Side-chain swaps in a minibinder against cystatin-9-like

The starting design is a 77-residue, four-helix minibinder that sits against a largely hydrophobic patch of loops on cystatin-9-like from Lagomorpha. Everything said here about structures and binding comes from computational prediction, not from measurement.

Target sequence: MSWRPGSWALPWALLPLLSFQFLSIHTWCSEEEREILSIQSKYPLFSAAVGFALEVFNQQMQDEYAYGLERTLQFWKEEKIFPTVFSMELRLHRTLCKKTEKDIENCPFQESPELSRTFKCFFTVNTPPWSLEFQLEKKICEEEFL

Starting binder sequence: MSVDDLTSEEVILLLLYMRANLPKDDFEELMSEIRSFHEANKSDEDGEKLLKFIKKKIKKLYKKYKKIIEKFFIMLQ

Predicted structure:
């Protein structure tokens, strides 16, 4: 079975992954957690759009390890009605799982300085009602170094 | 809550829900109409006319599949 990019609807499996990302830092900021939940309620396609951006990043990144969403820095819908256009700024972090492994959605991040890689990426994606598939409009990523 | 109250995002969600839950032939007919309207109205750059068209067609299907589509509105709350 092959999946087409952007053919993902709002898969129910993404909701637990996004909740896990927020809960892993719960001891530091409940206010951030509430802000993310507010974004999810304001933008019903939020999880699907972010999931597509991650899929695109991992497909294009020349690394054997999968990257996961460390943090949603910004997310908004553009004023255009259709196709529905979303812009986002995401922090992505290299995980301990290879792209070929099962269940990479729950994989911990590589934290050691020798292995850790982090990117800040800006994505613009759209989903038109005539295809019901996400499409990439823009991707600009910069690696972050500490 | 009615179809007319839906945002463009909620319309996309409803179309995805209908793809998963309605008979395939009825859903593909809806999609064919959406594609045809879009092709005939390329000057609709912001998508406002297309949104109104989709809502109109969904309301017709809602009358036919009331119980199925009503569940979407319950889930949306």
């Amino acid at each position: 079975m092959s999946w087409r990019p952007g053919s993902w609807a709002l898969p129910w499996a993404l909701l637990p992954l996004l909740s896990f990302q927020f809960l892993s830092i719960h001891t530091w900021c409940s206010e951030e957690e509430r802000e993310i939940l507010s974004i999810q309620s304001k933008y019903p396609l939020f999880s699907a759009a972010v999931g597509f951006a991650l899929e695109v990043f991992n497909q294009q990144m020349q690394d054997e390890y999968a990257y996961g969403l460390e943090r949603t820095l910004q997310f908004w819908k553009e004023e255009k009605i259709f196709p529905t256009v979303f812009s986002m700024e995401l922090r992505l972090h290299r995980t301990l799982c290879k792209k070929t492994e099962k269940d990479i959605e729950n994989c911990p991040f590589q934290e050691s300085p020798e292995l850790s890689r982090t990117f800040k990426c800006f994505f613009t994606v759209n989903t038109p009602p005539w295809s019901l598939e996400f499409q990439l409009e823009k991707k600009i990523c910069e690696e972050e170094f500490l | 809550m009615s179809v007319d109250d839906l945002t463009s995002e909620e319309v996309i969600l409803l179309l995805l829900y209908m793809r998963a839950n309605l008979p395939k032939d009825d859903f593909e007919e809806l999609m064919s109409e959406i594609r045809s309207f879009h092709e005939a109205n390329k000057s609709d750059e912001d998508g406002e006319k297309l949104l109104k068209f989709i809502k109109k067609k969904i309301k017709k299907l809602y009358k036919k599949y009331k119980k199925i589509i009503e569940k979407f509105f319950i889930m949306l709350q």

The binder's first helix runs from target Y43, P44 and L45 across to P129 and L132. Its second helix surrounds target W130, while its third helix and the loop before it cover target I81 and F82. Each variant is built on and compared with the reference, meaning the best design up to that point.

Once L16->Y + E48->K is introduced, the binder is predicted to bind more tightly. In the first helix, L16 touches only target L132, whereas tyrosine also reaches F134 and hydrogen bonds to T127. Binder R19 gains a hydrogen bond to the target L132 backbone, and position 48 in the third helix stays against target I81. A ring with a polar tip plausibly suits this mixed surface, though the swaps are not separated. Both are carried forward in the new reference.

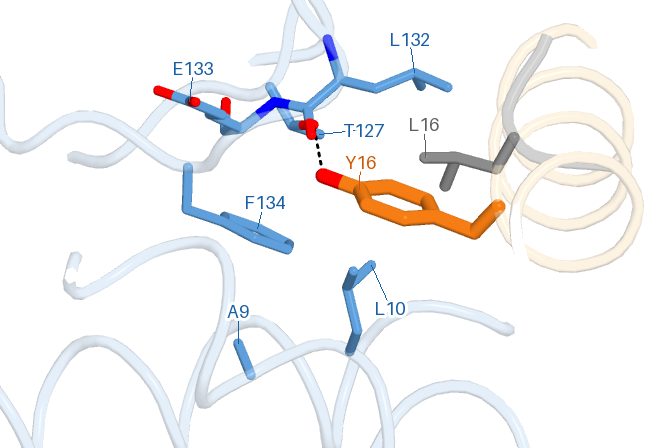
Binder L16->Y near target T127, L132, E133 and F134, with the old side chain gray, the new one orange and target residues blue. Here and below, any dashes link polar atoms that lie close in one sampled model; the text goes by what most predictions agree on, which may be fewer bonds.

What E9->T + L15->D does, in the prediction, is reduce binding sharply. Both positions lie in the first helix. E9 spans target Y43, P44, K77 and F86, but the shorter threonine reaches only L45. Aspartate at 15 loses target P129 and puts a charge beside the nonpolar L132. The hydrogen bonds from binder Y16 and R19 also vanish, suggesting a disturbance along the helix.

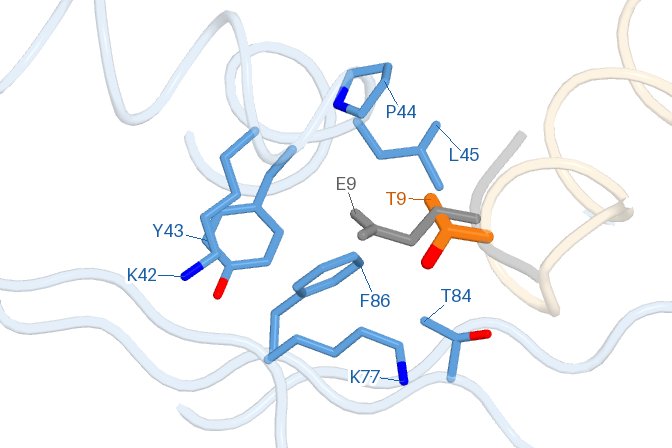
Binder E9->T near target Y43, P44, L45, K77 and F86.

The predicted affinity conferred by H38->W + G47->I roughly equals that of the reference. In the second helix, tryptophan lies against target W130 just as histidine does. In the following loop, isoleucine settles onto target I81 and F82, which glycine only grazes. The added hydrophobic bulk brings no evident benefit, and neither swap is kept.

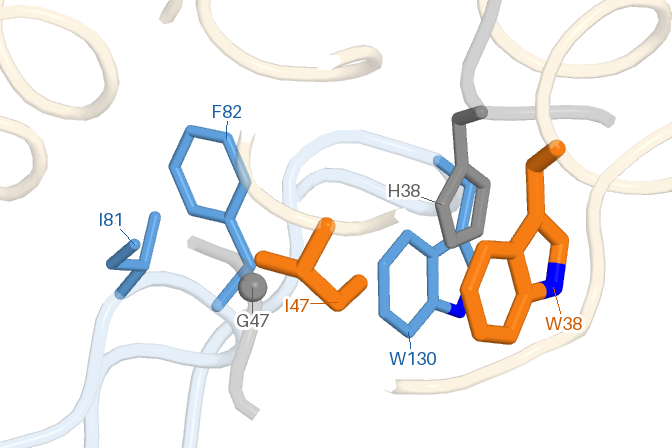
Binder G47->I and H38->W beside target I81, F82 and W130.

Our model estimates that L15->F + D46->F greatly diminishes binding. Phenylalanine at 15 retains leucine's partners, target P129 and L132, but the neighboring Y16 and R19 lose their hydrogen bonds to the target. In the loop, binder D46 has a backbone hydrogen bond with target I81, while phenylalanine makes no lasting contact. Either bulky ring could be unsettling the fit.

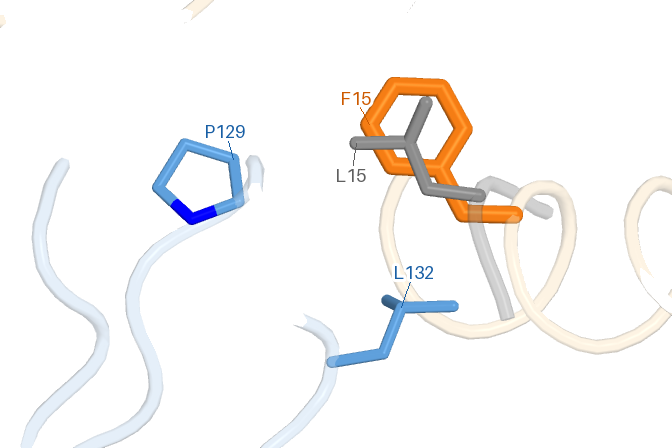
Binder L15->F beside target P129 and L132.

Once Y17->H + I34->Y is introduced, the binder becomes a much weaker one in the prediction. Position 17, in the first helix, has no stable target contact with either residue. In the second helix, I34 touches both target P129 and W130, and tyrosine holds only W130. Binder E9 also loses target P44 and F86. Tyrosine may be too large here, although an effect of histidine on the binder's fold is possible.

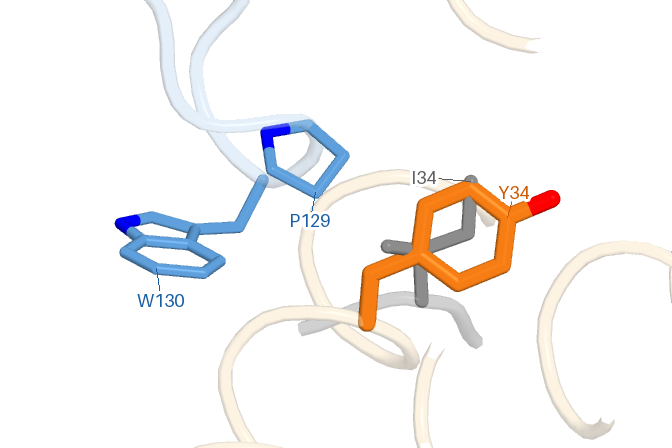
Binder I34->Y beside target P129 and W130.

What M31->F + D46->R does, by computation, is leave binding about as it was. Phenylalanine in the second helix keeps methionine's contacts with target W130 and L132 and adds S131, while binder I34 loses W130. Arginine at 46 retains the backbone hydrogen bond with target I81 and adds one with F82. Because these bonds use the main chain, they apparently do not require aspartate. The reference is unchanged.

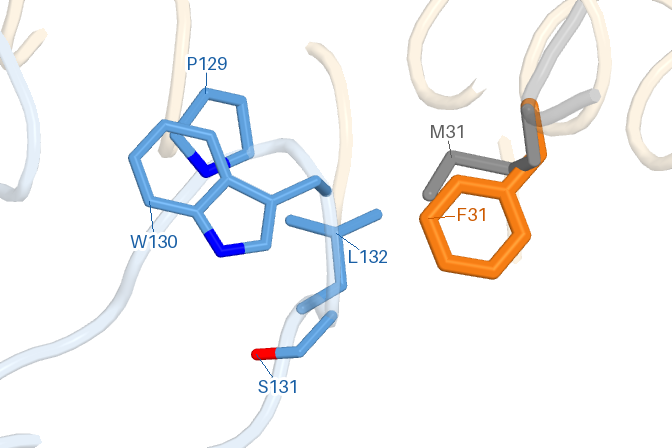
Binder M31->F near target P129, W130, S131 and L132.

The computed affinity conferred by I34->Y + K48->M trails far behind that of the reference. This time tyrosine retains both target P129 and W130, while methionine at 48 largely withdraws from target I81. Binder E9 gains a salt bridge to target K77 but again loses P44 and F86. Two large setbacks with different companion swaps implicate tyrosine at 34, perhaps because its bulk shifts how the binder sits.

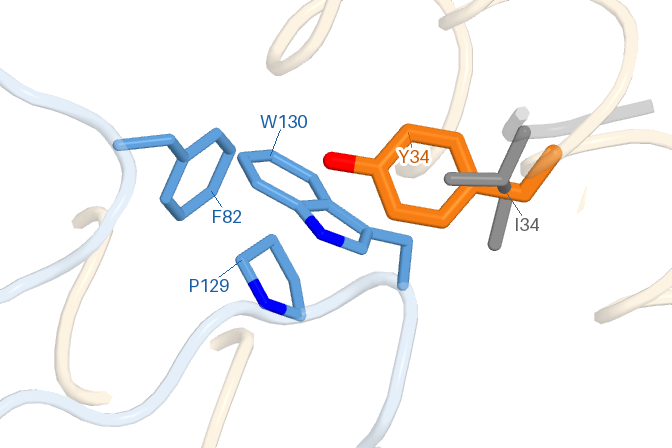
Binder I34->Y near target F82, P129 and W130.

Our model estimates that E45->R + M75->Y does not appreciably change binding. Binder E45, in the loop, only brushes target K80 and F82, and arginine only brushes F82. Position 75 in the fourth helix has no persistent target contact before or after. Such peripheral sites seem to tolerate even a charge reversal, and neither swap is adopted.

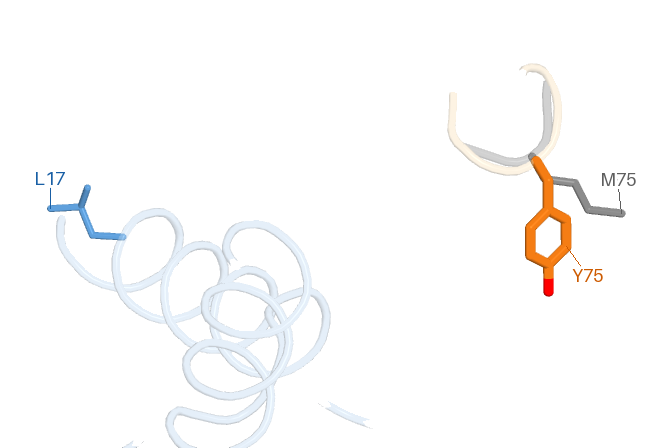
Binder M75->Y with target L17.

Once L13->V + R19->L is introduced, predicted binding becomes weaker. Both swaps are in the first helix. Valine preserves the contact of binder L13 with target L45. R19, however, rests against target L132 and hydrogen bonds to its backbone, and leucine does neither. Losing this long hydrogen-bond donor is the likelier cause.

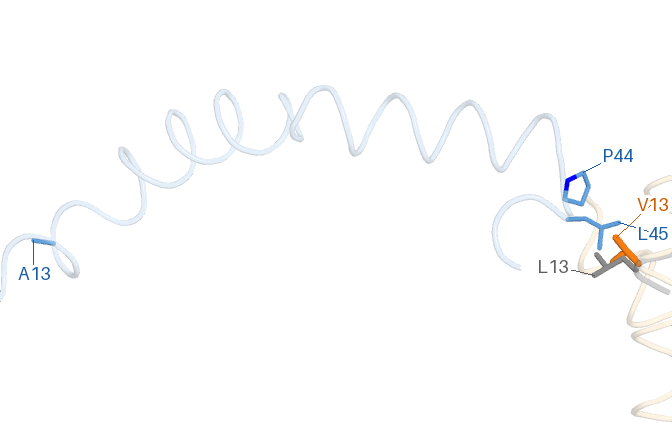
Binder L13->V near target A13, P44 and L45.

What G47->S + F72->L is expected to do is leave binding essentially where it was. Serine brings the binder loop into closer contact with target I81 and F82 and hydrogen bonds to the F82 backbone. Position 72 in the fourth helix remains out of steady contact. The new bond yields no net gain in this pairing, so the reference stands.

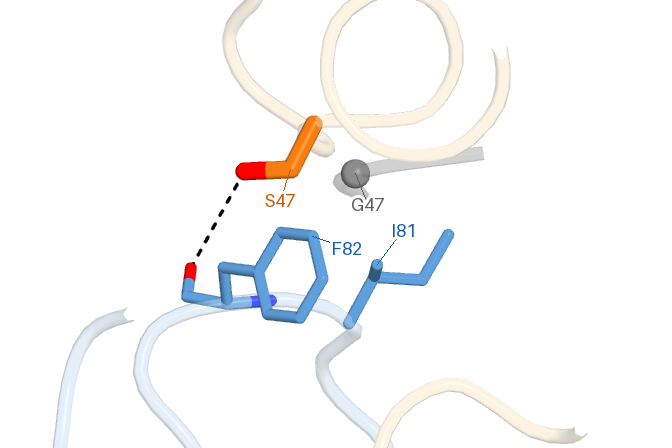
Binder G47->S beside target I81 and F82.

The modelled affinity conferred by L51->V + L76->Q falls below that of the reference. In the third helix, L51 covers target I81 and F82, but the shorter valine reaches only F82. Neither residue at 76, in the fourth helix, engages the target consistently. Poorer cover of I81 is a reasonable explanation, though glutamine could also affect the binder's own packing.

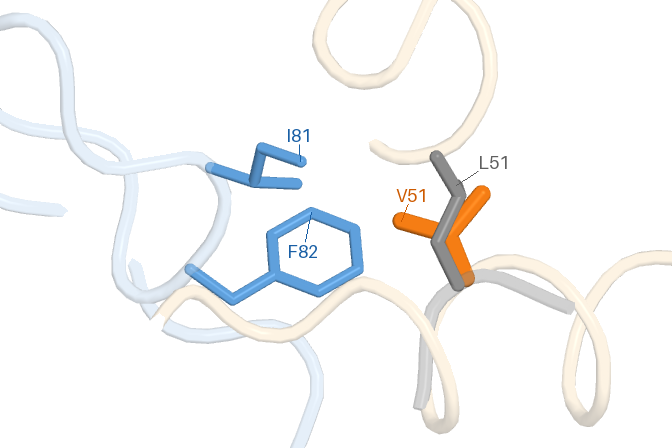
Binder L51->V beside target I81 and F82.

Our model estimates that E10->Q + R19->L diminishes binding. Position 10 in the first helix merely skims target P44 as either residue. Leucine at 19 again gives up all contact with target L132, and extra hydrogen bonding from binder D46 does not compensate. As both variants containing R19->L fare worse, the arginine's bond to the target backbone probably matters.

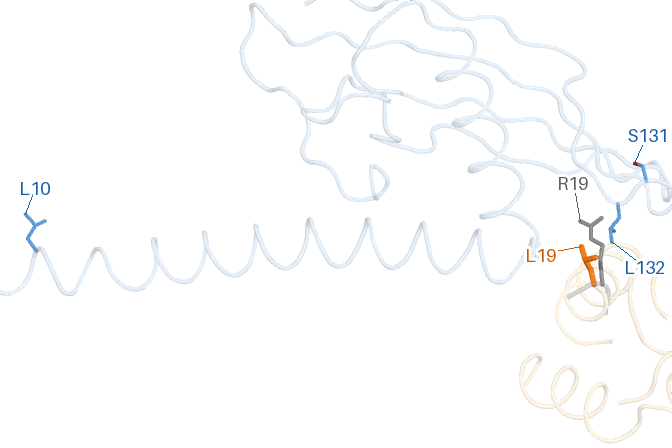
Binder R19->L near target L10, S131 and L132.

Once E33->K + G47->N is introduced, the binder is expected to become a tighter one. Position 33 in the second helix has no regular target contact either way. Asparagine at 47 rests on target F82 and hydrogen bonds to its backbone, and binder S8 gains a bond to the target I81 backbone. Polar side chains suit exposed backbone, yet serine at 47 makes a similar bond without a gain, so asparagine's shape or the charge change at 33 may contribute. Both swaps enter the reference.

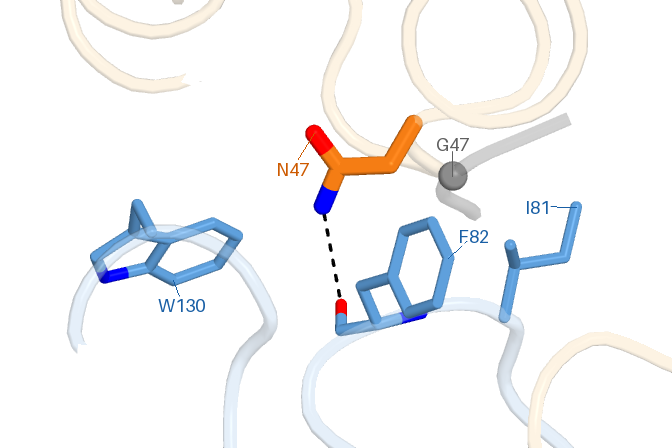
Binder G47->N near target I81, F82 and W130.

What E9->D + Y16->S does, according to the prediction, is reduce binding severely. Aspartate forms a salt bridge with target K77 and a hydrogen bond to T84, but loses glutamate's contacts with Y43 and F86 and its bond to the L45 backbone. In this reference, binder Y16 lies against target L45, L132 and F134 and hydrogen bonds to T127 and the E133 backbone. Serine scarcely reaches L132, so the missing ring probably accounts for much of the drop.

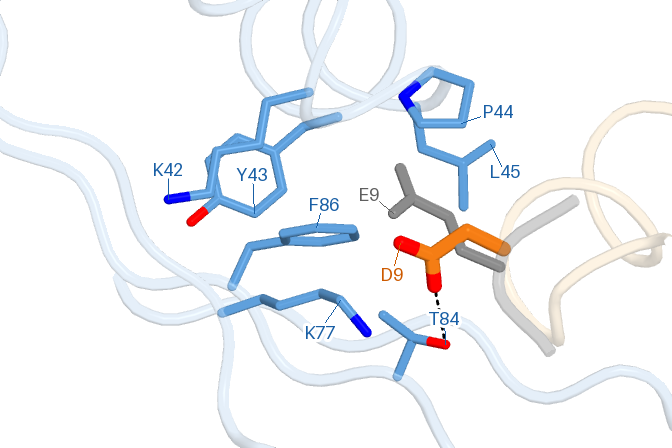
Binder E9->D near target Y43, P44, L45, K77, T84 and F86.

The predicted affinity conferred by E9->F + I54->Y trails that of the reference. Phenylalanine at 9 meets target F46, K77, T84 and F86, leaving Y43, P44 and L45, and its side chain cannot accept a hydrogen bond. Tyrosine at 54 in the third helix keeps isoleucine's partners, target F82 and P129. Binder I12 also loses target L45, T127 and P128, so either ring may be displacing the first helix.

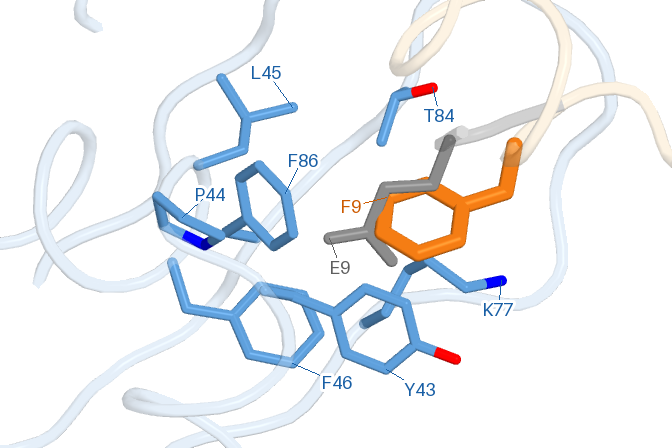
Binder E9->F near target Y43, P44, L45, F46, K77, T84 and F86.

Our model estimates that Y16->F + M31->Q weakens binding. Phenylalanine keeps the ring contacts with target L45, L132 and F134 but lacks the hydroxyl, and the bonds to T127 and E133 disappear. Glutamine at 31 exchanges nonpolar contact with target W130 and L132 for hydrogen bonds to the P129 and W130 backbone. The loss could come from the missing hydroxyl, the reduced hydrophobic cover, or both.

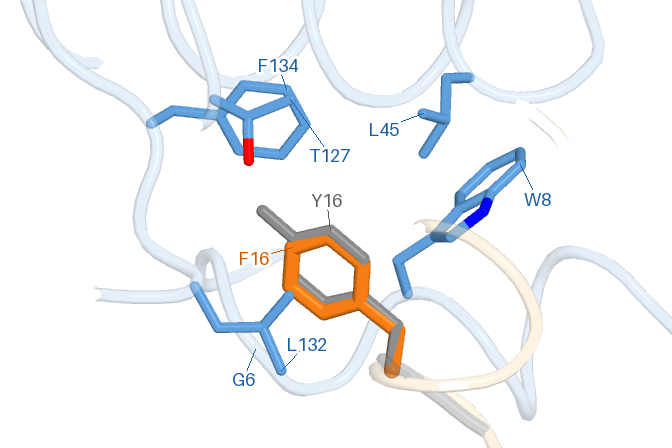
Binder Y16->F near target L45, T127, L132 and F134, with the old binder laid onto the new pose.

Once T7->D + I12->T is introduced, the predicted binding is neither noticeably tighter nor weaker. Position 7, in the loop before the first helix, stays clear of the target. Binder I12 touches target L45, F82, T127, P128 and P129, and threonine retains only L45. The contacts do not readily explain why this costs so little, although a new salt bridge from binder E9 to target K77 may offset it. The pair is not retained.

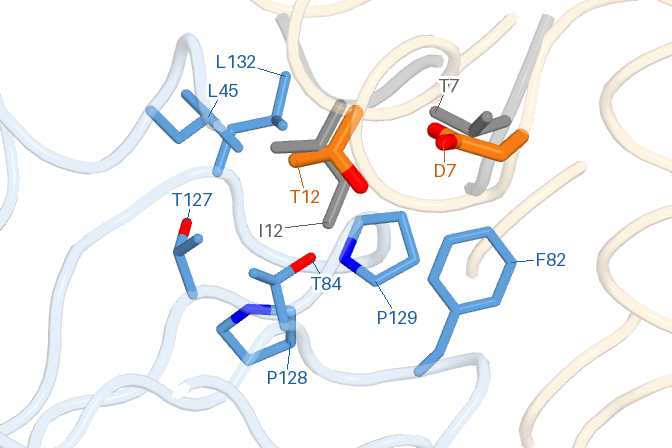
Binder I12->T and T7->D with target L45, F82, T127, P128 and P129.

What I12->T + L13->A does, in the model, is boost binding. Threonine again keeps only target L45. Alanine at 13, though smaller than leucine, touches target P44 as well as L45. Binder E10 and L76 also gain contact with P44, and E9 with target K77, suggesting that less bulk lets the helix sit closer to this loop. The preceding variant points toward alanine as the difference, but it is not tested without threonine. Both are carried forward.

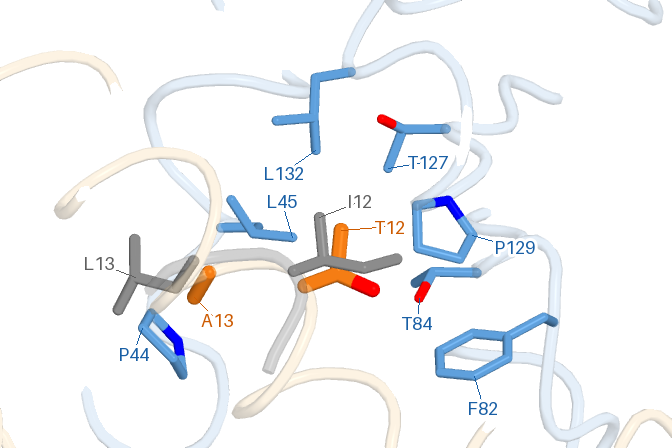
Binder I12->T and L13->A near target P44, L45, F82, T127 and P129.

The expected affinity conferred by E9->D + L15->H is lower than that of the reference. Aspartate retains target K77 and T84 but loses Y43, P44, F86 and L45, including the backbone hydrogen bond, probably for lack of reach. Histidine at 15 keeps target L132 and loses P129. A new hydrogen bond from binder T12 to target T84 does not make up the difference.

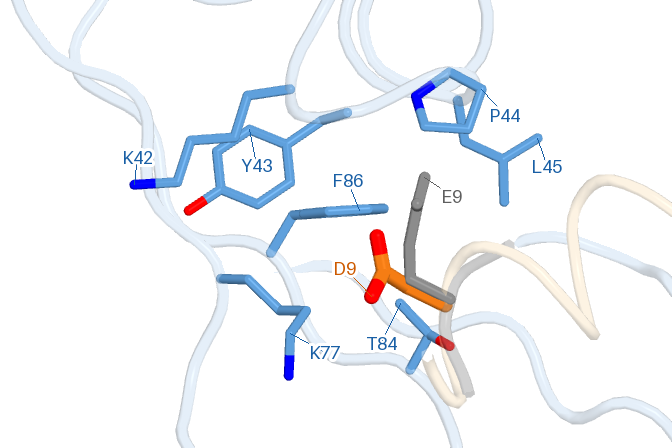
Binder E9->D near target Y43, P44, L45, K77, T84 and F86.

The best design overall carries I12->T + L13->A + L16->Y + E33->K + G47->N + E48->K. It is predicted to bind far better than the starting design, and its interface is modelled with confidence.

Final binder sequence: MSVDDLTSEEVTALLYYMRANLPKDDFEELMSKIRSFHEANKSDEDNKKLLKFIKKKIKKLYKKYKKIIEKFFIMLQ

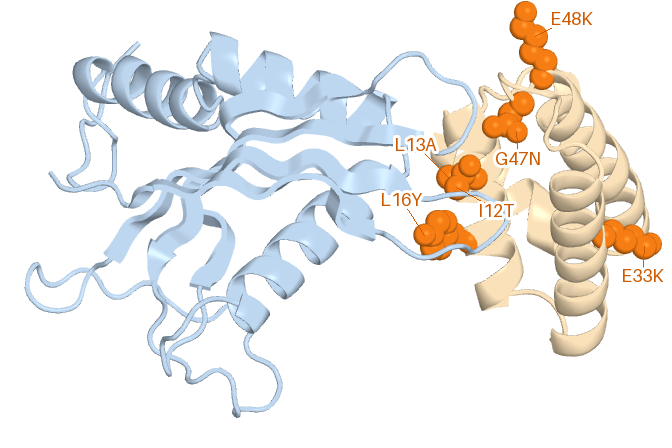
The whole final complex, with the target pale blue, the binder pale orange and side chains that differ from the start shown as orange spheres.

For this target, the predictions favor a binder that covers the hydrophobic loops and hydrogen bonds to their exposed backbone. The first helix carries much of the interface. It does best with glutamate at 9 reaching the target L45 backbone, leucine at 15 over target P129 and L132, tyrosine at 16 combining ring contact with bonds to target T127 and E133, and arginine at 19 bonding to the target L132 backbone. Small residues at 12 and 13 are favored together beside target P44 and L45.

Around target W130, the predictions favor a nonpolar residue at binder position 31 and isoleucine at 34. Against target I81 and F82, they favor asparagine at 47, introduced alongside lysine at 33, with leucine at 51 and isoleucine at 54. Variants that replace binder E9, L15, Y16 or R19, put tyrosine at 34 or shorten L51 are all predicted to bind more weakly, so these changes are best avoided, bearing in mind that each comes paired with another swap.